Nanobody recognition of a helical surface on an IS66 family transposase

The IS66 family transposase from Lacrimispora poses a problem of mixed chemistry. At this largely helical site, small hydrophobic side chains lie among histidines, lysines and glutamates, so a binder must cover nonpolar surface while accommodating polar and charged neighbours. All structures and outcomes here are computed, and no binding has been measured.

The target sequence, possibly a single domain, is: MAKERSDDLKVAGCWSHARRRFAEIVKASEKNGPSTPGQKVAAEAVKRIAAIYHVDHMYEKSSDEERLDHRKNSVKPLVDAYFEWVKEYASKTGLDKSSKLAGALNYSLHQKQFLRVFLEDPEIPLDNNDAERSVR

The starting nanobody is: QVQLVESGGGLVQAGGSLRLSCAASGYTDSIFLMGWYRQAPGKERELVAGILIDRGFTYYADSVKGRFTISRDNAKNTVYLQMNSLKPEDTAVYYCAANVLRYEVKEYWGQGTQVTVSS

This is the structural model for those sequences.
Amino acid sequence: MAKERSDDLKVAGCWSHARRRFAEIVKASEKNGPSTPGQKVAAEAVKRIAAIYHVDHMYEKSSDEERLDHRKNSVKPLVDAYFEWVKEYASKTGLDKSSKLAGALNYSLHQKQFLRVFLEDPEIPLDNNDAERSVR
Amino acid sequence: QVQLVESGGGLVQAGGSLRLSCAASGYTDSIFLMGWYRQAPGKERELVAGILIDRGFTYYADSVKGRFTISRDNAKNTVYLQMNSLKPEDTAVYYCAANVLRYEVKEYWGQGTQVTVSS
């Protein structure tokens, strides 16, 4: 069924964008792994987003009713915790407001309503073809 | 690198129980998620249970909810899958997997352990 496809793709794109902004900060650490406080915060965000994708992907082939139920009971707690975490770090007084980290945190806060829409519509995919797809 | 070794599989009658273990070694400090997958012959591998290491948040496939419990040893890099009320349809090779973040997310797999449930 062709649901509001532009809204579906916008939601998927928003999560992909949110993750990518943090992932770029983490990738700057390359072989050494996250070493600066900012890189460590970005890594935590990447882990939280990866967990959201992982849990939601488990139900990808479930019925709409089952998928919505799992989004409410299993995915929503992770999404709520993510936004509480982002809000906490975005409000820290030591955060350089011009940094890439501040931009990444604020992107998620400003797009919160779009990022949460999938929780109430089982047909909206949370697809991400980025590095979250694991090796077989 | 991360190595995962599963143990605890075997043959059990329907209604019985087994406890699987997955011991992680190597770069274990970077593990943030561990899970159990299973694959029956001719079927796709499916995730049956997972746990977020830092927060202890657990999640389960509908087919095992209420019967299987994932847990971890607080002091060790080991996760368990307690499997109760086993059914013949639970027969599969069970794999442990770990998601690791350094500069990107990677997933590591164990070699698997066979679980066979007879009627």
């Amino acid at each position: 069924m062709a649901k509001e496809r532009s809204d579906d793709l916008k939601v998927a794109g928003c999560w992909s964008h949110a993750r990518r902004r943090f992932a770029e900060i983490v990738k700057a650490s390359e072989k050494n792994g996250p070493s600066t406080p900012g890189q460590k915060v970005a890594a935590e965000a990447v882990k939280r987003i990866a967990a959201i994708y992982h849990v939601d992907h488990m139900y990808e082939k479930s019925s709409d009713e089952e998928r919505l139920d799992h989004r409410k009971n299993s995915v929503k707690p992770l999404v709520d915790a993510y936004f509480e975490w982002v809000k906490e770090y975005a409000s820290k007084t030591g955060l350089d407001k011009s940094s890439k980290l501040a931009g990444a945190l604020n992107y998620s806060l400003h797009q919160k309503q779009f990022l949460r829409v999938f929780l109430e519509d089982p047909e909206i995919p949370l697809d991400n073809n980025d590095a979250e797809r694991s090796v077989r | 690198q991360v190595q995962l070794v599963e143990s605890g599989g075997g043959l059990v009658q329907a209604g019985g129980s087994l406890r699987l273990s997955c011991a992680a070694s190597g770069y274990t400090d970077s593990i943030f998620l561990m899970g159990w997958y299973r694959q029956a012959p001719g079927k796709e591998r499916e995730l049956v249970a997972g746990i977020l290491i830092d927060r202890g948040f657990t999640y389960y496939a509908d087919s095992v909810k209420g019967r299987f419990t994932i847990s971890r040893d607080n002091a060790k890099n080991t996760v368990y899958l307690q499997m109760n009320s086993l059914k013949p349809e639970d027969t599969a090779v069970y794999y442990c997997a770990a998601n690791v973040l350094r500069y990107e997310v990677k997933e590591y797999w164990g070699q698997g352990t066979q679980v066979t449930v007879s009627s």

Numbering is sequential along each chain and follows no antibody scheme. Substituted residues always belong to the binder, and the residues they contact to the target. Each trial modifies the working design, the best found so far.

Trial 1 changes Leu101 to Met in CDR3, where the leucine rests on target Ala43, Val46 and Lys47. Against the target, the variant is predicted to perform better than the working design. Methionine keeps these contacts and adds Val26, probably because its longer, flexible chain reaches further across the nonpolar patch. Binder Glu104 also gains a salt bridge to target Lys27. Met101 is carried forward.

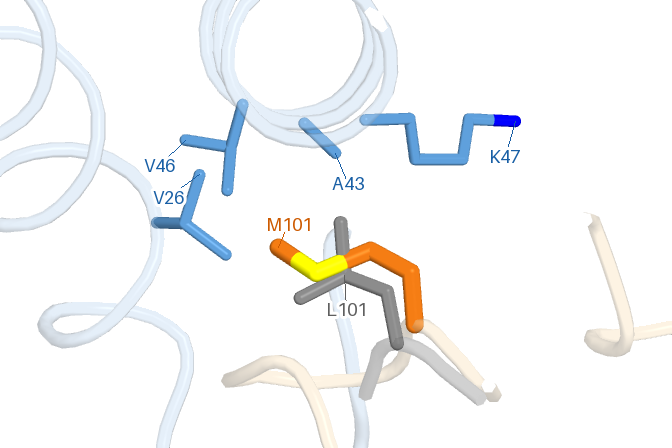
Leu101 to Met, with the old side chain gray, the new one orange, and target Val26, Ala43, Val46 and Lys47 blue. Dashes in these pictures mark polar contacts in a single prediction; the discussion ignores those that don't recur across predictions.

Trial 2 changes Phe57 to Ser, removing a CDR2 ring that lies against target Ser74 and Leu78. Predicted recognition is poorer than in the working design. Serine makes no lasting contact, and binder Tyr59 leaves target His54 while gaining Ser74. In this background the lost packing apparently goes uncompensated, and Phe57 stays.

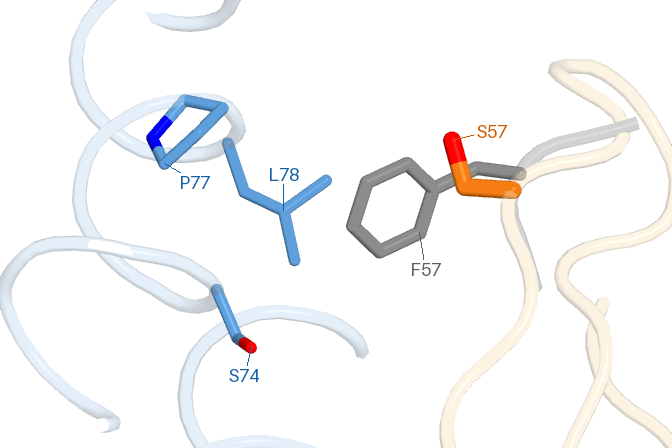
Phe57 to Ser, with target Ser74, Pro77 and Leu78.

Trial 3 changes Tyr59 to Ile. This CDR2 tyrosine hydrogen-bonds to target His54 and lies across His54, Val55 and Met58. The predicted effect is a large impairment. No reliable binding arrangement emerges; a short, branched side chain plausibly cannot cover the same surface. The substitution is discarded.

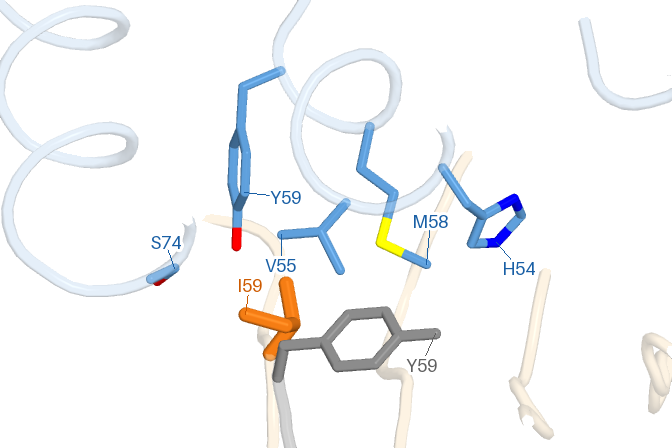
Tyr59 to Ile, with target His54, Val55 and Met58.

Trial 4 combines Asn99 to Asp, Arg102 to Met and Glu107 to Arg in CDR3. Of the original residues only Arg102 meets the target, grazing Val26 and the loop from Lys31 to Pro34. The variant is expected to outperform the working design. Arg107 hydrogen-bonds to target His54, Met102 remains peripheral and Asp99 makes no stable contact, while binder Glu104 loses its salt bridge. The new hydrogen bond may help, but no substitution can be credited alone. All three are kept.

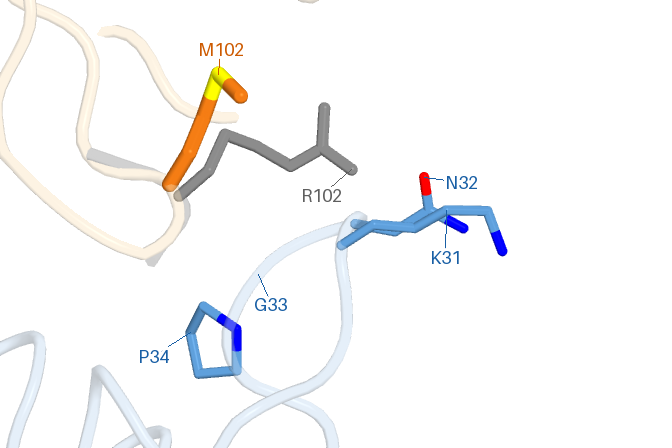
Arg102 to Met, with target Lys31, Asn32, Gly33 and Pro34.

Trial 5 introduces Gly50 to Leu, Leu52 to Ile and Glu104 to Thr. Leu52, in CDR2, touches target Ala51, while the other two lack consistent partners. Modelled recognition is far poorer than in the working design. Ile52 retains Ala51, Thr104 stays unengaged, and Leu50 packs against target His54 as binder Tyr59 loses its hold there. This rearrangement may be costly here, though the contacts do not single out a cause. None is retained.

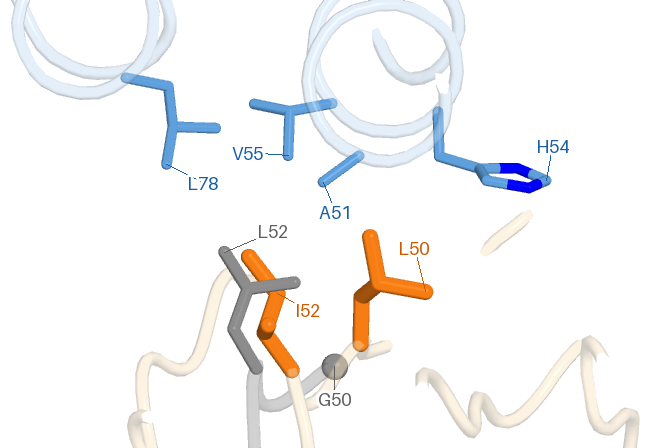
Leu52 to Ile and Gly50 to Leu, with target Ala51, His54, Val55 and Leu78.

Trial 6 combines Tyr27 to Pro, Asp54 to Gln and Tyr59 to Phe. Tyr27 in CDR1 has no regular partner, Asp54 sits near the like-charged target Glu44, and Tyr59 spans His54, Val55 and Met58. A large impairment is predicted. Gln54 only brushes Glu44, and Phe59 keeps Val55 and Met58 but loses His54. Any relief of repulsion seems outweighed, perhaps by the missing hydroxyl or by proline constraining the loop. The set is dropped.

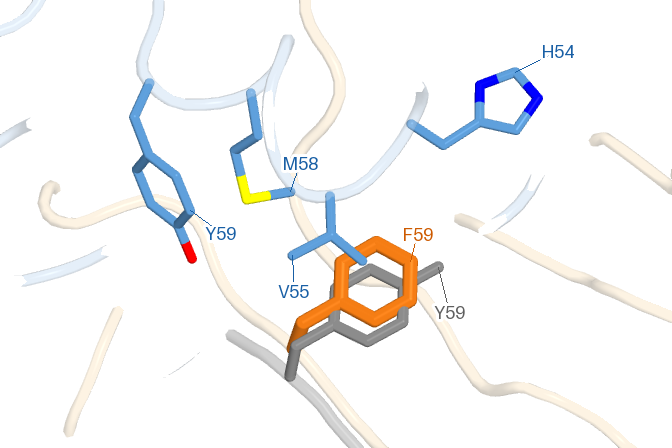
Tyr59 to Phe, with target His54, Val55 and Met58.

Trial 7 changes Val105 to Met, at a CDR3 position in only glancing contact with target Val46, Ala50 and Arg136. The variant is predicted to perform far worse than the working design. It has no dependable docked structure. Valine's sparse contacts do not explain this, although it may support the loop's shape. Val105 remains.

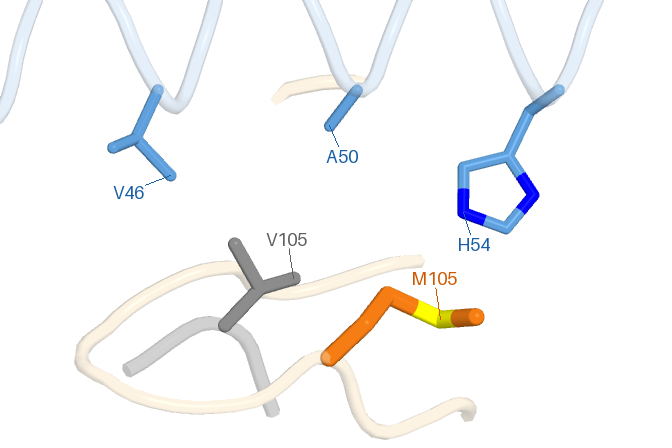
Val105 to Met, with target Val46, Ala50 and His54.

Trial 8 changes Leu33 to Phe in CDR1, where leucine sits against target His54. Computed recognition falls far below that of the working design. The ring touches His54 and Met58, and new polar contacts form elsewhere, but binder Leu47 and Tyr59 both lose His54. The extra bulk probably disturbs the fit around the histidine, and Leu33 is kept.

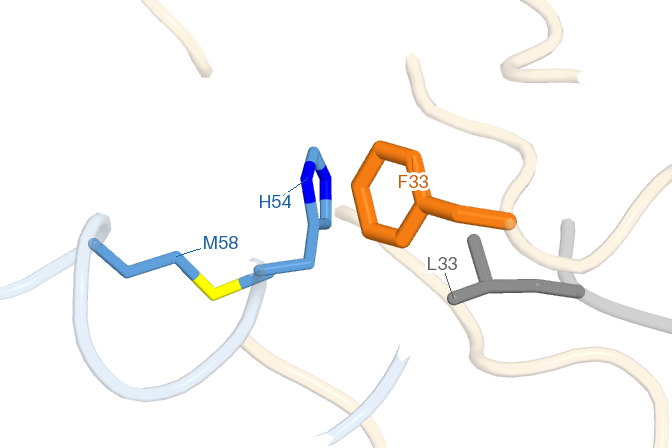
Leu33 to Phe, with target His54 and Met58.

Trial 9 pairs Phe32 to Asn with Tyr59 to Phe. Phe32, in CDR1, covers target Lys47 and Ala50, and Tyr59 still engages His54, Val55 and Met58. The prediction is a severe impairment. The complex cannot be placed with confidence. Losing either the nonpolar cover or the hydroxyl could be responsible, and both substitutions are rejected.

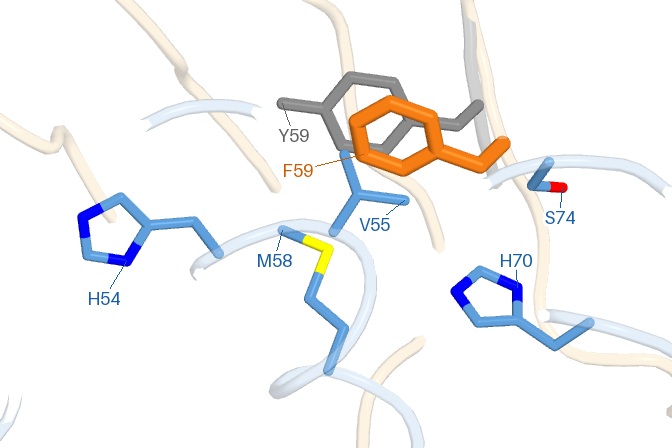
Tyr59 to Phe, with target His54, Val55, Met58, His70 and Ser74.

Trial 10 revisits Tyr59 to Ile in the updated working design, where tyrosine has the same partners. The variant is again expected to perform far worse. Isoleucine reaches only target Val55, which suggests that hydrophobicity cannot replace the tyrosine's length and breadth. Tyr59 stays.

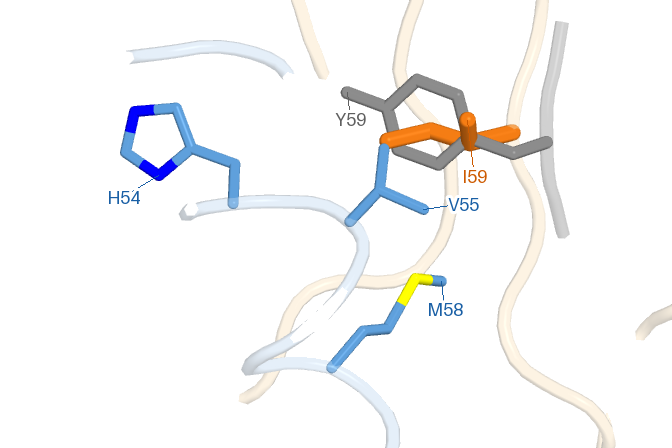
Tyr59 to Ile, with target His54, Val55 and Met58.

Trial 11 joins Gly50 to Leu with Phe57 to Ser. The glycine has no steady partner, and the phenylalanine lies on target Ser74 and Leu78. Predicted recognition is improved over the working design. Leu50 packs against target His54, which binder Leu47 and Tyr59 relinquish, and Ser57 makes no lasting contact. Binder Leu52 and Arg55 now cover target Leu78, and binder Asp54 forms a salt bridge with target Lys47. Each substitution previously appeared in a poorer variant, so removing the ring may give CDR2 room to settle around the added leucine. Both are carried forward.

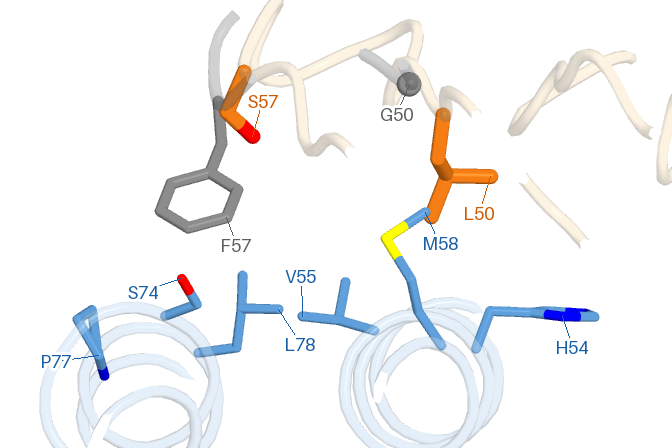
Phe57 to Ser and Gly50 to Leu, with target His54, Val55, Met58, Ser74 and Leu78.

Trial 12 combines Phe32 to Tyr, Tyr59 to Arg and Tyr103 to Phe. Phe32 contacts target Lys47 and Ala50, Tyr59 now contacts Val55, Met58 and Ser74, and Tyr103 in CDR3 contacts Lys27 and Lys31. A large impairment is predicted. No trustworthy complex results. Placing a charge against valine and methionine is a plausible cause, though it is not isolated. The set is discarded.

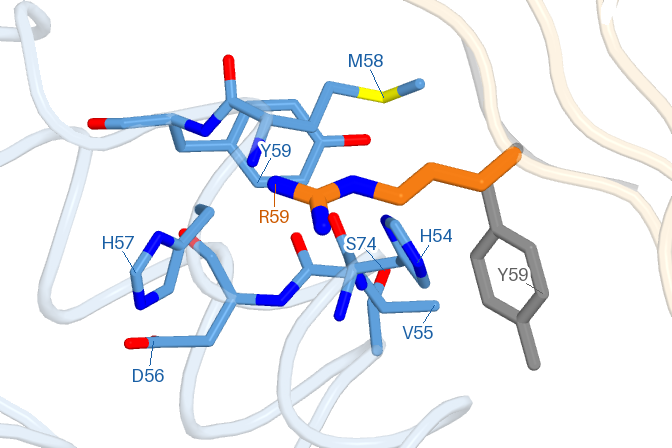
Tyr59 to Arg, laid onto the earlier design's pose, with target His54, Val55, Met58 and Ser74.

Trial 13 pairs Leu52 to Ser with Met102 to Arg. Leu52 bridges target Ala51 and Leu78, while Met102 skims Val26, Gly33 and Pro34. The variant is predicted to perform far worse than the working design. Its binding mode is uncertain. Since earlier designs accommodate Arg102, the lost hydrophobic packing at position 52 is the likelier cause. Neither is kept.

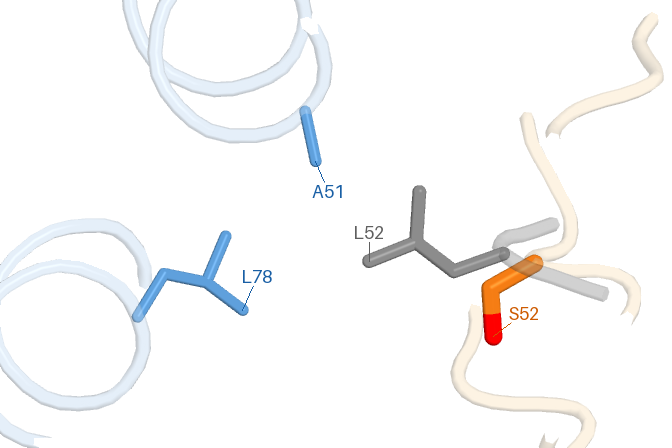
Leu52 to Ser, laid onto the earlier design's pose, with target Ala51 and Leu78.

Trial 14 introduces Asp54 to Asn, Tyr59 to Phe and Asp99 to Ile. Asp54 pairs with target Lys47 while remaining near Glu44, Tyr59 lies on Val55, Met58 and Ser74, and Asp99 now hydrogen-bonds to His54. Modelled recognition is far poorer than in the working design. No convincing arrangement is found, possibly because two interacting carboxylates and a hydroxyl disappear together. All three are dropped.

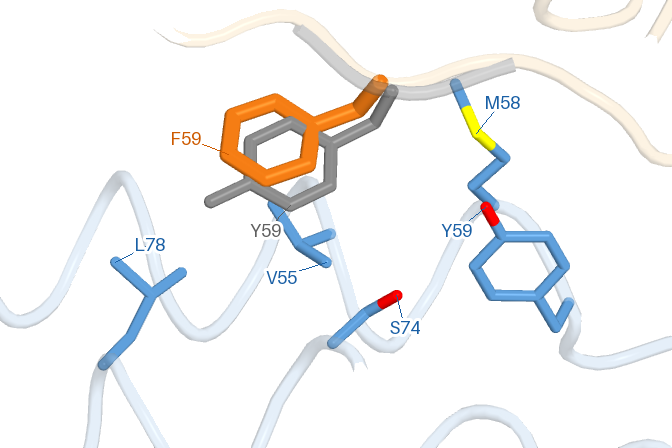
Tyr59 to Phe, laid onto the earlier design's pose, with target Val55, Met58 and Ser74.

Trial 15 pairs Leu52 to Ile with Arg107 to Glu. Leu52 rests on target Ala51 and Leu78, and Arg107 hydrogen-bonds to His54. The predicted result is essentially a tie. Ile52 keeps both partners, while Glu107 only grazes His54. Binder Leu33 gains target Ala50 and Ala51, perhaps offsetting contacts lost by binder Leu50, Asp54 and Arg55. Isoleucine thus seems tolerable and Arg107 dispensable in this combination. The working design is unchanged.

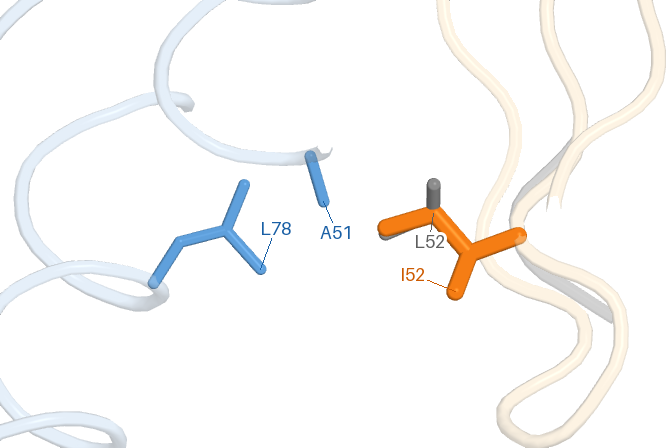
Leu52 to Ile, with target Ala51 and Leu78.

The best design overall comes from trial 11 and carries Leu50, Ser57, Asp99, Met101, Met102 and Arg107. It is predicted to be far better than the start, with a confidently modelled interface.

Its sequence is: QVQLVESGGGLVQAGGSLRLSCAASGYTDSIFLMGWYRQAPGKERELVALILIDRGSTYYADSVKGRFTISRDNAKNTVYLQMNSLKPEDTAVYYCAADVMMYEVKRYWGQGTQVTVSS

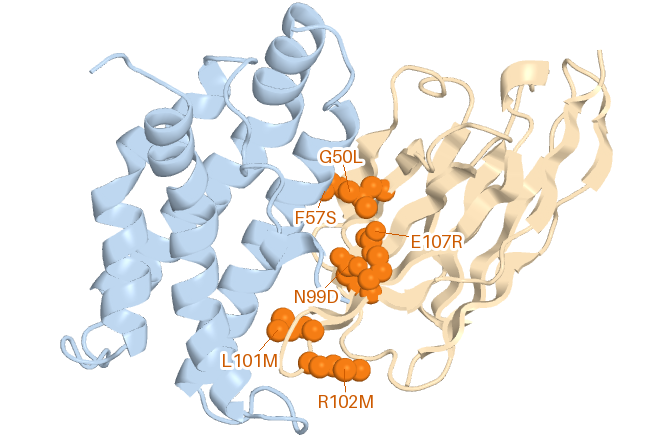
The final complex, with the target pale blue, the binder pale orange and side chains that differ from the start as orange spheres.

The predictions favor a binder that surrounds target His54 with moderately sized aliphatic side chains, Leu33 and Leu50, and polar partners such as Asp99. They favor binder Tyr59 over target Val55 and Met58, leucine or perhaps isoleucine at position 52 against Ala51 and Leu78, and flexible Met101 across the patch from Val26 to Lys47. Binder Phe32 covers target Lys47 and Ala50, while binder Glu44, Asp54 and Glu104 pair with target Lys61, Lys47 and Lys27, although these roles are not tested singly. The predictions disfavor phenylalanine at binder position 33, methionine at 105, every replacement tried for Tyr59 and, less directly, serine at 52. Ser57 is favored only in company with Leu50, so these positions are best designed together.